The target is the cyclophilin TM1367-like domain-containing protein from Candidatus Bathyarchaeota.

Target sequence: MAGPEGGHGGRRGREDRQIRSGPALGGARLSGGISKTPIRIRVAGLGEAEGEFVRFYAPLTVETLLRGLPLEGRAHPTRGGCSFIVGIKRGEEKSVRKVEAGTIAYWPMGDALCIFHSPASTYSPVNRVGRVTKNLDLIKGITSGARISIERL

Starting binder sequence: SEEERQERIEERATSLLFAFLSFNEEGAHELLRALQEILKETKNEQLRYILKRIIEFIKKEIKEAEEEAARQ

Predicted complex (target, then binder):
């Protein structure tokens, strides 16, 4: 007399549901919490753009920037972008000297946030911290001294 | 006013700082002199901190480049 022996011990079928772990797998992100944080870039008198901070580019730098939102400053055109001092006094973190169009980066030497509308090479290393996602062309219109702000969406 | 003057000094300083981001050695001494002049004029302590660090960095880079050239 063989009973319907489904439970060979404590198997309990836990493994079966792992086959559909695709959507929930992103929940395995541990340190750093949310990977990307949407932001609004506002330039007085010109308009708005959107972007995101991307934690894994430079986790400690991004965390510091997030804690400092909203960020405000006077923007100045730079080669391939614009920049403004943010005063967070962070060092290099996964720094690079080449950036793509749309990159948002922190520049440790100048203690400034840079937004690149074009590819650029920098003499002094920068930490990538995010990217522009909408209306990148706004950055090309920024004139020296323009009021710029970054805020969480 | 003095406030307006300081704001113009800070705007010039910031423009020079961001020119440094694209720095090339050919203009190094002229940039260094300009930054040193701005350092004398600004009362903004945050800006003075940044300027001093960048000035020291440029001096080091010039010295290192001269030593590298001498080895070749």
């Amino acid at each position: 007399m063989a009973g319907p022996e489904g439970g060979h011990g404590g198997r309990r079928g836990r493994e079966d549901r792992q086959i559909r772990s695709g959507p929930a797998l992103g929940g395995a992100r541990l340190s750093g919490g949310i990977s990307k944080t949407p932001i609004r870039i506002r330039v007085a008198g010109l308009g708005e753009a959107e972007g995101e901070f991307v934690r894994f580019y430079a986790p400690l730098t991004v965390e510091t920037l997030l804690r400092g939102l909203p960020l405000e400053g006077r923007a100045h055109p730079t080669r391939g972008g614009c920049s403004f001092i943010v005063g967070i006094k962070r060092g290099e973190e996964k720094s690079v000297r080449k950036v793509e169009a749309g990159t948002i980066a922190y520049w440790p030497m100048g203690d400034a946030l840079c937004i690149f509308h074009s590819p650029a090479s920098t003499y002094s290393p920068v930490n990538r911290v995010g990217r522009v996602t909408k209306n990148l062309d706004l950055i090309k219109g920024i004139t020296s001294g323009a009021r710029i702000s970054i805020e969480r969406l | 006013s003095e406030e307006e003057r300081q704001e113009r000094i800070e705007e010039r300083a910031t423009s020079l700082l961001f020119a440094f981001l694209s720095f090339n050695e050919e203009g190094a001494h002229e940039l260094l002199r300009a930054l040193q002049e701005i350092l004398k004029e600004t009362k903004n302590e945050q800006l003075r901190y940044i300027l001093k660090r960048i000035i020291e960095f440029i001096k080091k880079e010039i010295k290192e480049a001269e030593e590298e050239a001498a080895r070749q």

Every structure and every effect on binding here is a computer prediction, not a measurement.

Q: The starting binder is our parent sequence. Its F18, in helix 1, nestles among target H76, T78, S83, F84, W107 and A112. Is the F18Q variant predicted to bind more tightly?

A: No, less tightly, and the model cannot place it on the target with confidence. A polar amide is probably a poor substitute for a phenyl ring in this partly aromatic pocket. F18 stays.

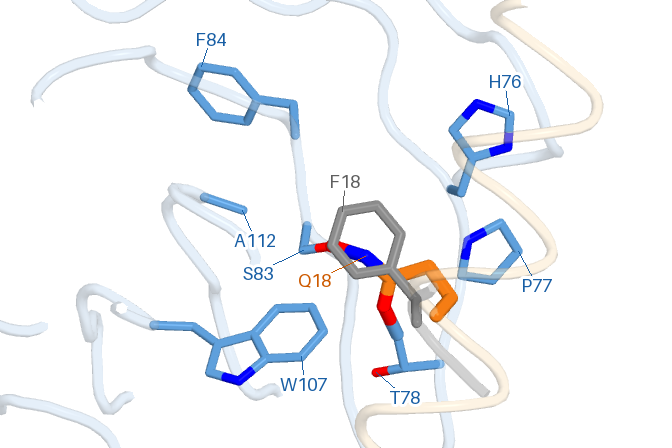
F18Q near target H76, T78, F84 and W107, with the old side chain gray, the new one orange and target residues blue. Here and below, any dashes link polar atoms that lie close in one sampled model; the text goes by what most predictions agree on, which may be fewer bonds.

Q: Further along helix 1, F20 touches target W107 and Y123, while L21 touches target W107 and T122 and forms a backbone hydrogen bond with Y123. Would F20Y/L21M lose grip?

A: No, its predicted grip stays about the same, so neither mutation is kept. Binder M21 retains the leucine's contacts and reaches target C114, while binder Y20 keeps target W107 but loses Y123. Both swaps roughly preserve bulk, which may be why they are tolerated.

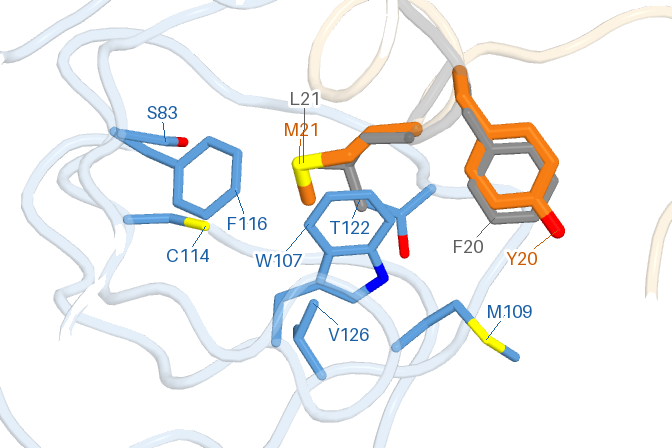
F20Y/L21M beside target W107, M109, C114 and T122.

Q: Binder F57, in helix 3, rests against target M109 and Y123. What would you expect from F57Y?

A: Expect roughly unchanged binding. The tyrosine keeps both partners and adds target S124, and binder R53 now meets target M109. The ring seems to do the work with or without a hydroxyl, and the parent sequence stands.

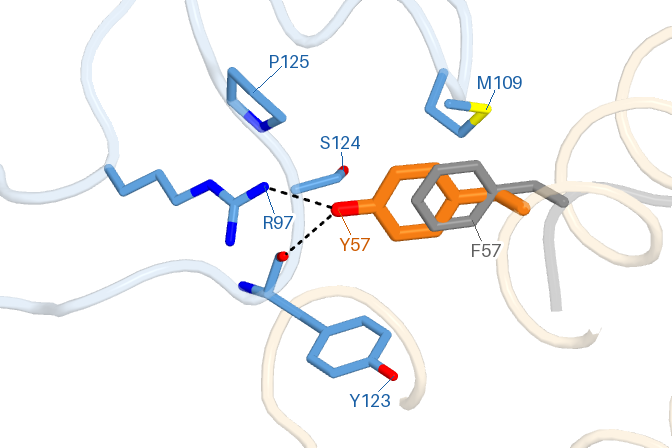
F57Y with target M109, Y123 and S124.

Q: Now pair a mutation of that same ring with one at helix 3's L47, which has no lasting target contact. Will the target be bound less tightly after L47S/F57L?

A: Yes, far less tightly in the prediction, and no reliable binding arrangement emerges. Serine may undermine the binder's own hydrophobic packing, or leucine may cover the target less well than a ring. We cannot separate the two, and both are dropped.

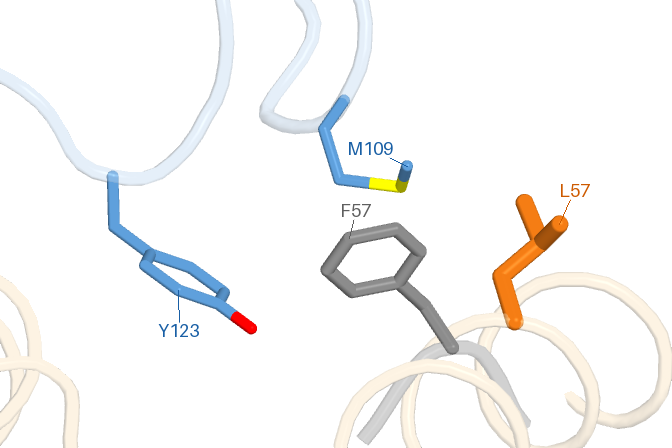
F57L laid onto the parent sequence's pose, beside target M109 and Y123.

Q: In helix 1, E11 only grazes target H76, S144 and G145. In helix 3, E61 hydrogen-bonds to target Y123. How does E11L/E61Y fare against the parent sequence?

A: About equally in the model, so it is set aside. Binder L11 settles on target H76, binder Y61 packs against target Y123 in place of the hydrogen bond, and binder F20 picks up target M109. The added packing may merely offset the lost bond.

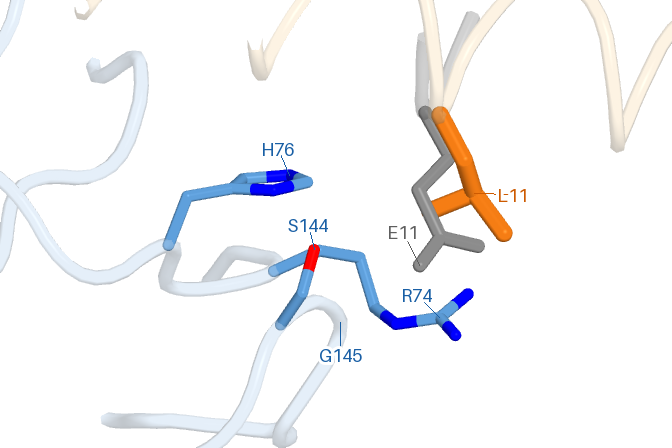
E11L near target H76, S144 and G145.

Q: Suppose we reverse the charge of that peripheral E11 and also replace A70, which makes no regular target contact from the end of helix 3. Is E11K/A70E predicted to bind more tightly?

A: No, about as tightly. Binder K11 just brushes target S144, and binder E70 finds no steady partner. These charges probably lie too far out to matter, and neither is carried forward.

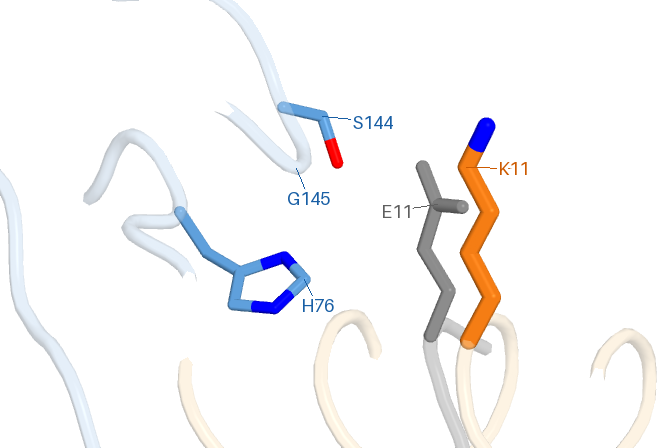
E11K with target H76, S144 and G145.

Q: T14, in helix 1, leans on target H76. If the T14V variant were made, would it lose grip?

A: No, its computed grip hardly changes. Valine has nearly threonine's shape and meets the same histidine, which suggests the hydroxyl contributes little. We keep T14.

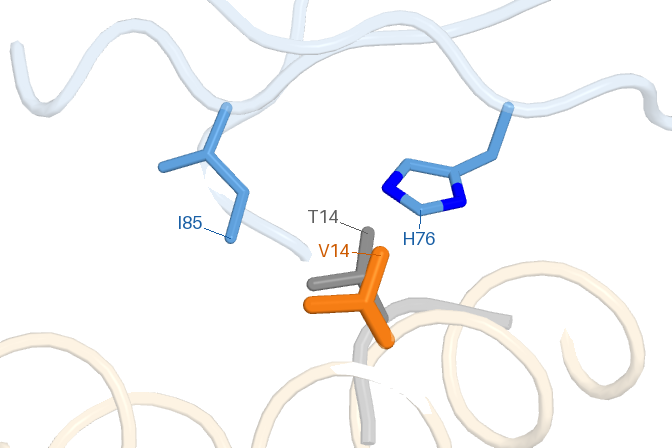
T14V beside target H76 and I85.

Q: Also in helix 1, L17 lightly touches target I85 and W107, and S22 lies against R79 in a target loop. What would you expect from L17I/S22D?

A: Expect much stronger binding. Binder I17 now packs against target W107. Binder D22 contacts target T78 and R79, with hydrogen bonds to R79 that involve the backbone of each residue. Nearby, binder F18, F20 and L21 gain target I85, M109 and T78, respectively. An acid beside an arginine and a snugger hydrophobic fit could both help, though neither mutation is tested alone. This variant becomes the parent sequence.

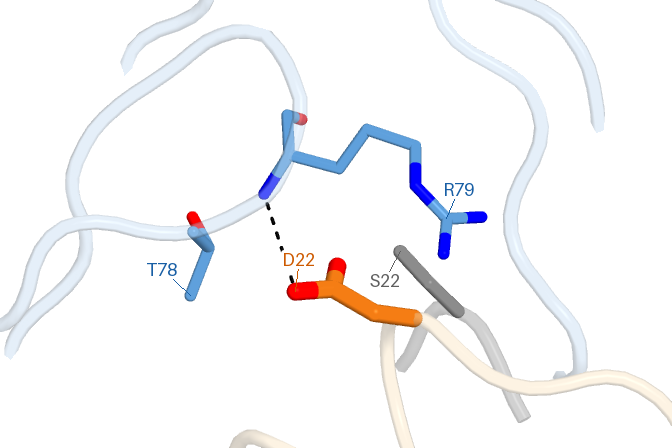
S22D with target T78 and R79.

Q: I50, in helix 3, fits against target I85, G110 and D111, and binder T14 still sits on target H76. Will the target be bound less tightly after T14N/I50Y?

A: Yes, the model has it bound far less tightly, so the pair is discarded. Binder N14 keeps target H76. Binder Y50 gains a hydrogen bond to target D111 but loses G110, and binder Q46 comes away from target I85. Tyrosine may be too bulky here, although asparagine, a poor helix former, could share the blame.

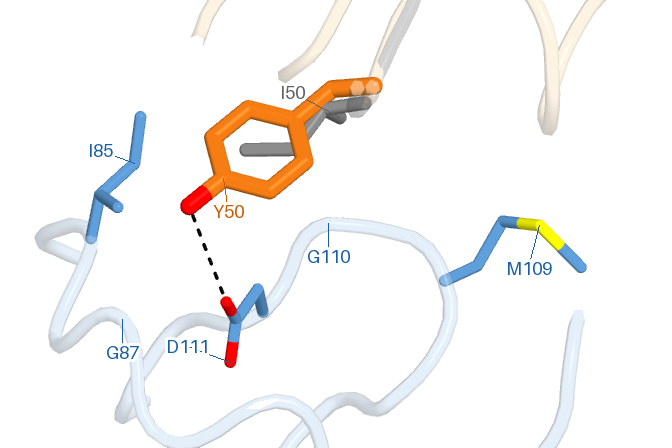
I50Y among target I85, G110 and D111.

Q: Binder F20 now touches target W107, M109 and Y123, and E25, in the loop after helix 1, also lies against that tyrosine. How does F20Y/E25W fare against the parent sequence?

A: It is predicted to fare about equally and is not kept. Binder Y20 adds target S124, while binder W25 scarcely reaches target Y123. That tyrosine gains packing from binder E61 and loses it from F57, so contacts seem to be reshuffled without net benefit.

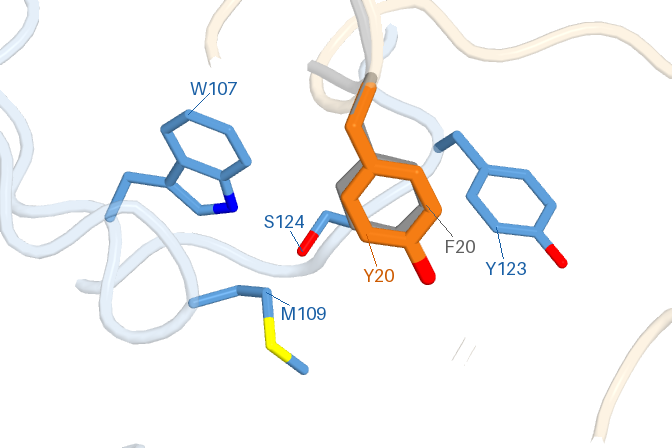
F20Y with target W107, M109, Y123 and S124.

Q: What if binder E25, resting on target Y123, loses its side chain altogether? Does E25G bind more tightly than the parent sequence?

A: Yes, it is predicted to bind more tightly, and it becomes the parent sequence. Glycine makes only glancing contact with target Y123, so the contacts do not explain the gain. Perhaps it lets the loop adopt a backbone shape that is awkward for glutamate or tryptophan.

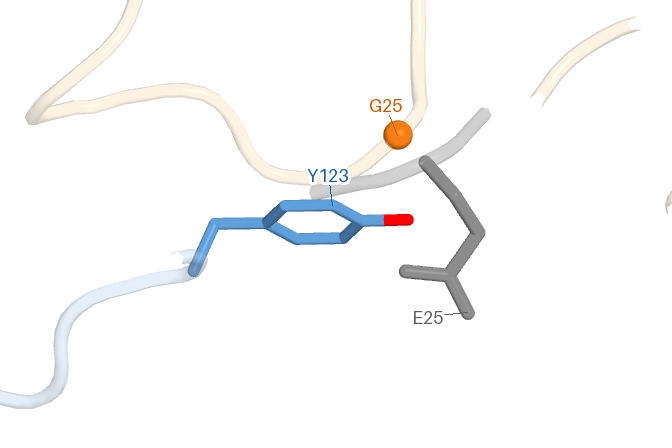
E25G beside target Y123.

Q: Binder F20 covers target W107, M109 and Y123, and binder L21 covers target T78, W107 and T122. Would F20L/L21M lose grip?

A: Yes, its modelled grip loosens sharply, and we drop it. Binder L20 no longer reaches target Y123, binder R53 loses its packing and hydrogen bond with target M109, and binder D22 leaves target T78. A new salt bridge from D22 to target R79 and a contact from binder M21 to target C114 do not compensate. Since L21M is tolerated alongside F20Y, the missing ring at position 20 is the likelier cause.

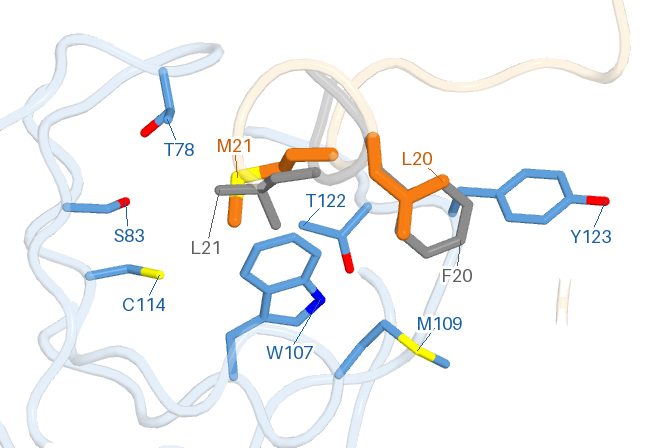
F20L/L21M among target W107, M109, C114, T122 and Y123.

Q: Binder E61 both packs against target Y123 and hydrogen-bonds to it, and binder F20 touches the same ring. What would you expect from F20Y/E61P?

A: Expect weaker binding, most likely. Binder Y20 keeps the phenylalanine's partners, and L21 regains its backbone hydrogen bond to target Y123. But binder P61 and F57 lose hold of that tyrosine, and binder R53 loses its bond to the backbone of target M109. With F20Y tolerated in other variants, the suspicion falls on proline distorting helix 3. The parent sequence stands.

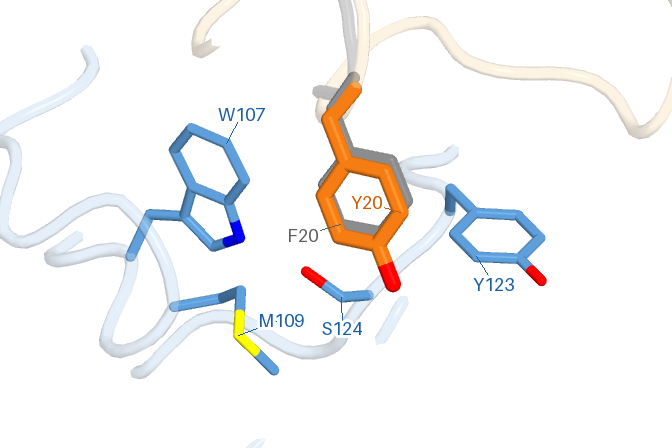
F20Y near target W107, M109, Y123 and S124.

Q: Y49, in helix 3, lies against target K89, while binder E61 holds target Y123. Will the target be bound less tightly after Y49W/E61D?

A: No, about equally tightly by prediction, so neither mutation is adopted. Binder W49 adds target D111, binder D61 preserves the glutamate's interactions, and the backbone bond from binder L21 to target Y123 appears. Ring for ring and acid for acid, the chemistry probably changes too little to matter.

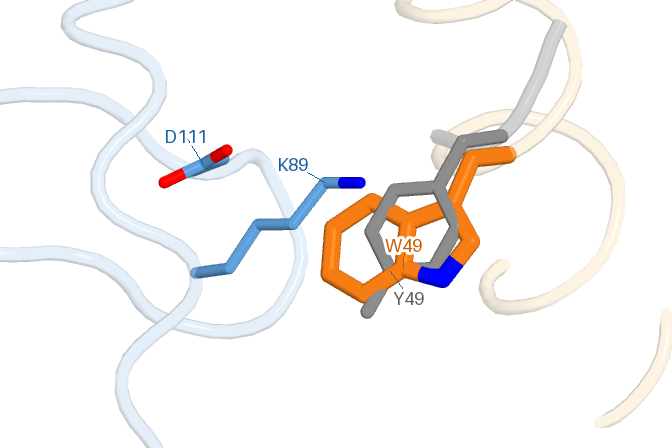
Y49W with target K89 and D111.

Q: I58, in helix 3, has no consistent target contact, whereas binder F20 meets target W107, M109 and Y123. Briefly, how does F20Y/I58F fare against the parent sequence?

A: It fares better in the model and becomes the parent sequence. Binder F58 now packs against target Y123, and binder L21 makes its backbone bond to that residue, although binder F57 slips off it. Binder Y20 keeps target W107 and Y123 but loses M109. The new ring at 58 is a plausible source of the gain, since other variants carrying F20Y show none, but I58F is never tested alone.

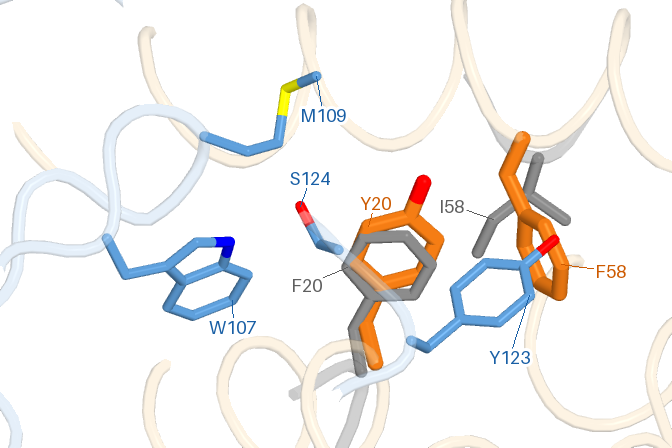
F20Y/I58F beside target W107, M109, Y123 and S124.

Q: Binder T14 still leans on target H76. If T14V were made in this parent sequence, would it lose grip?

A: No, the predicted grip is again about the same. Valine now touches target I85 as well as H76, but either small, branched side chain appears to serve. T14 remains.

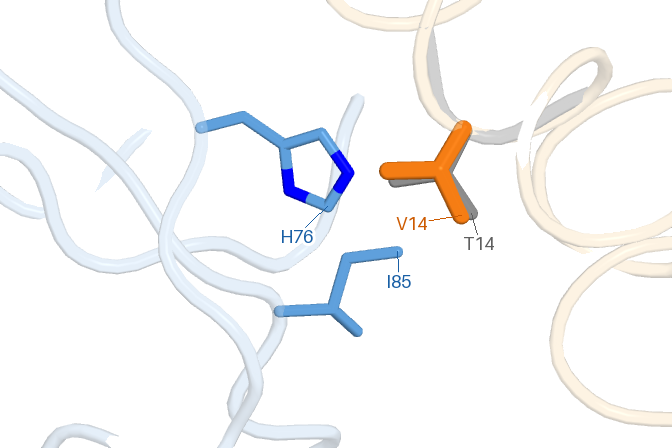
T14V with target H76 and I85.

The best design overall carries L17I/F20Y/S22D/E25G/I58F. Its interface is modelled with confidence, and it is predicted to bind far more strongly than the starting binder.

Final sequence: SEEERQERIEERATSLIFAYLDFNGEGAHELLRALQEILKETKNEQLRYILKRIIEFFKKEIKEAEEEAARQ

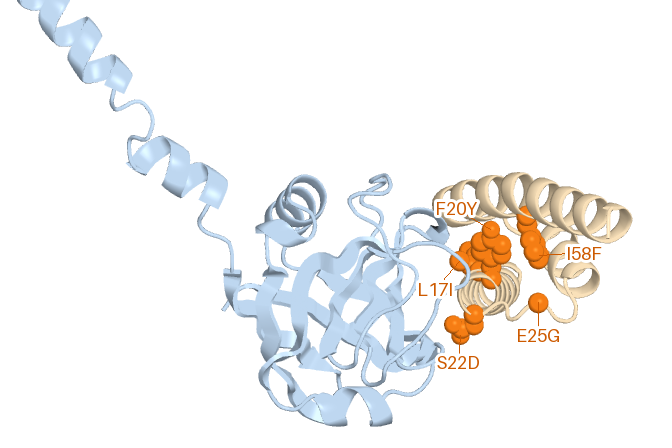
The whole final complex, with the target pale blue, the binder pale orange and the side chains that differ from the start shown as orange spheres.

For this target, the predictions favor a largely hydrophobic face built from helices 1 and 3. In helix 1, they favor phenylalanine at 18 in the pocket lined by target H76, F84 and W107, an aromatic ring at 20 against target W107 and Y123, and leucine or a similar side chain at 21. Isoleucine at 17 and aspartate at 22 are favored as a pair, the first on target W107 and the second hydrogen-bonded to target R79. Glycine is preferred at 25 in the following loop.

In helix 3, the favored design keeps isoleucine at 50 against target I85 and G110, and at 54 against target W107 and M109. Rings at 57 and 58 cover target M109 and Y123, while binder R53 hydrogen-bonds to the backbone of target P108 and M109. Binder position 61 can meet target Y123 with either an acid or a tyrosine, and the mutations tried at binder positions 11, 49 and 70 make little predicted difference.

The predictions argue against replacing the ring at 18 with a polar side chain. Less directly, because these come paired with other mutations, they also argue against leucine at 20 or 57, a bulky ring at 50, asparagine at 14, serine at 47 and proline within helix 3.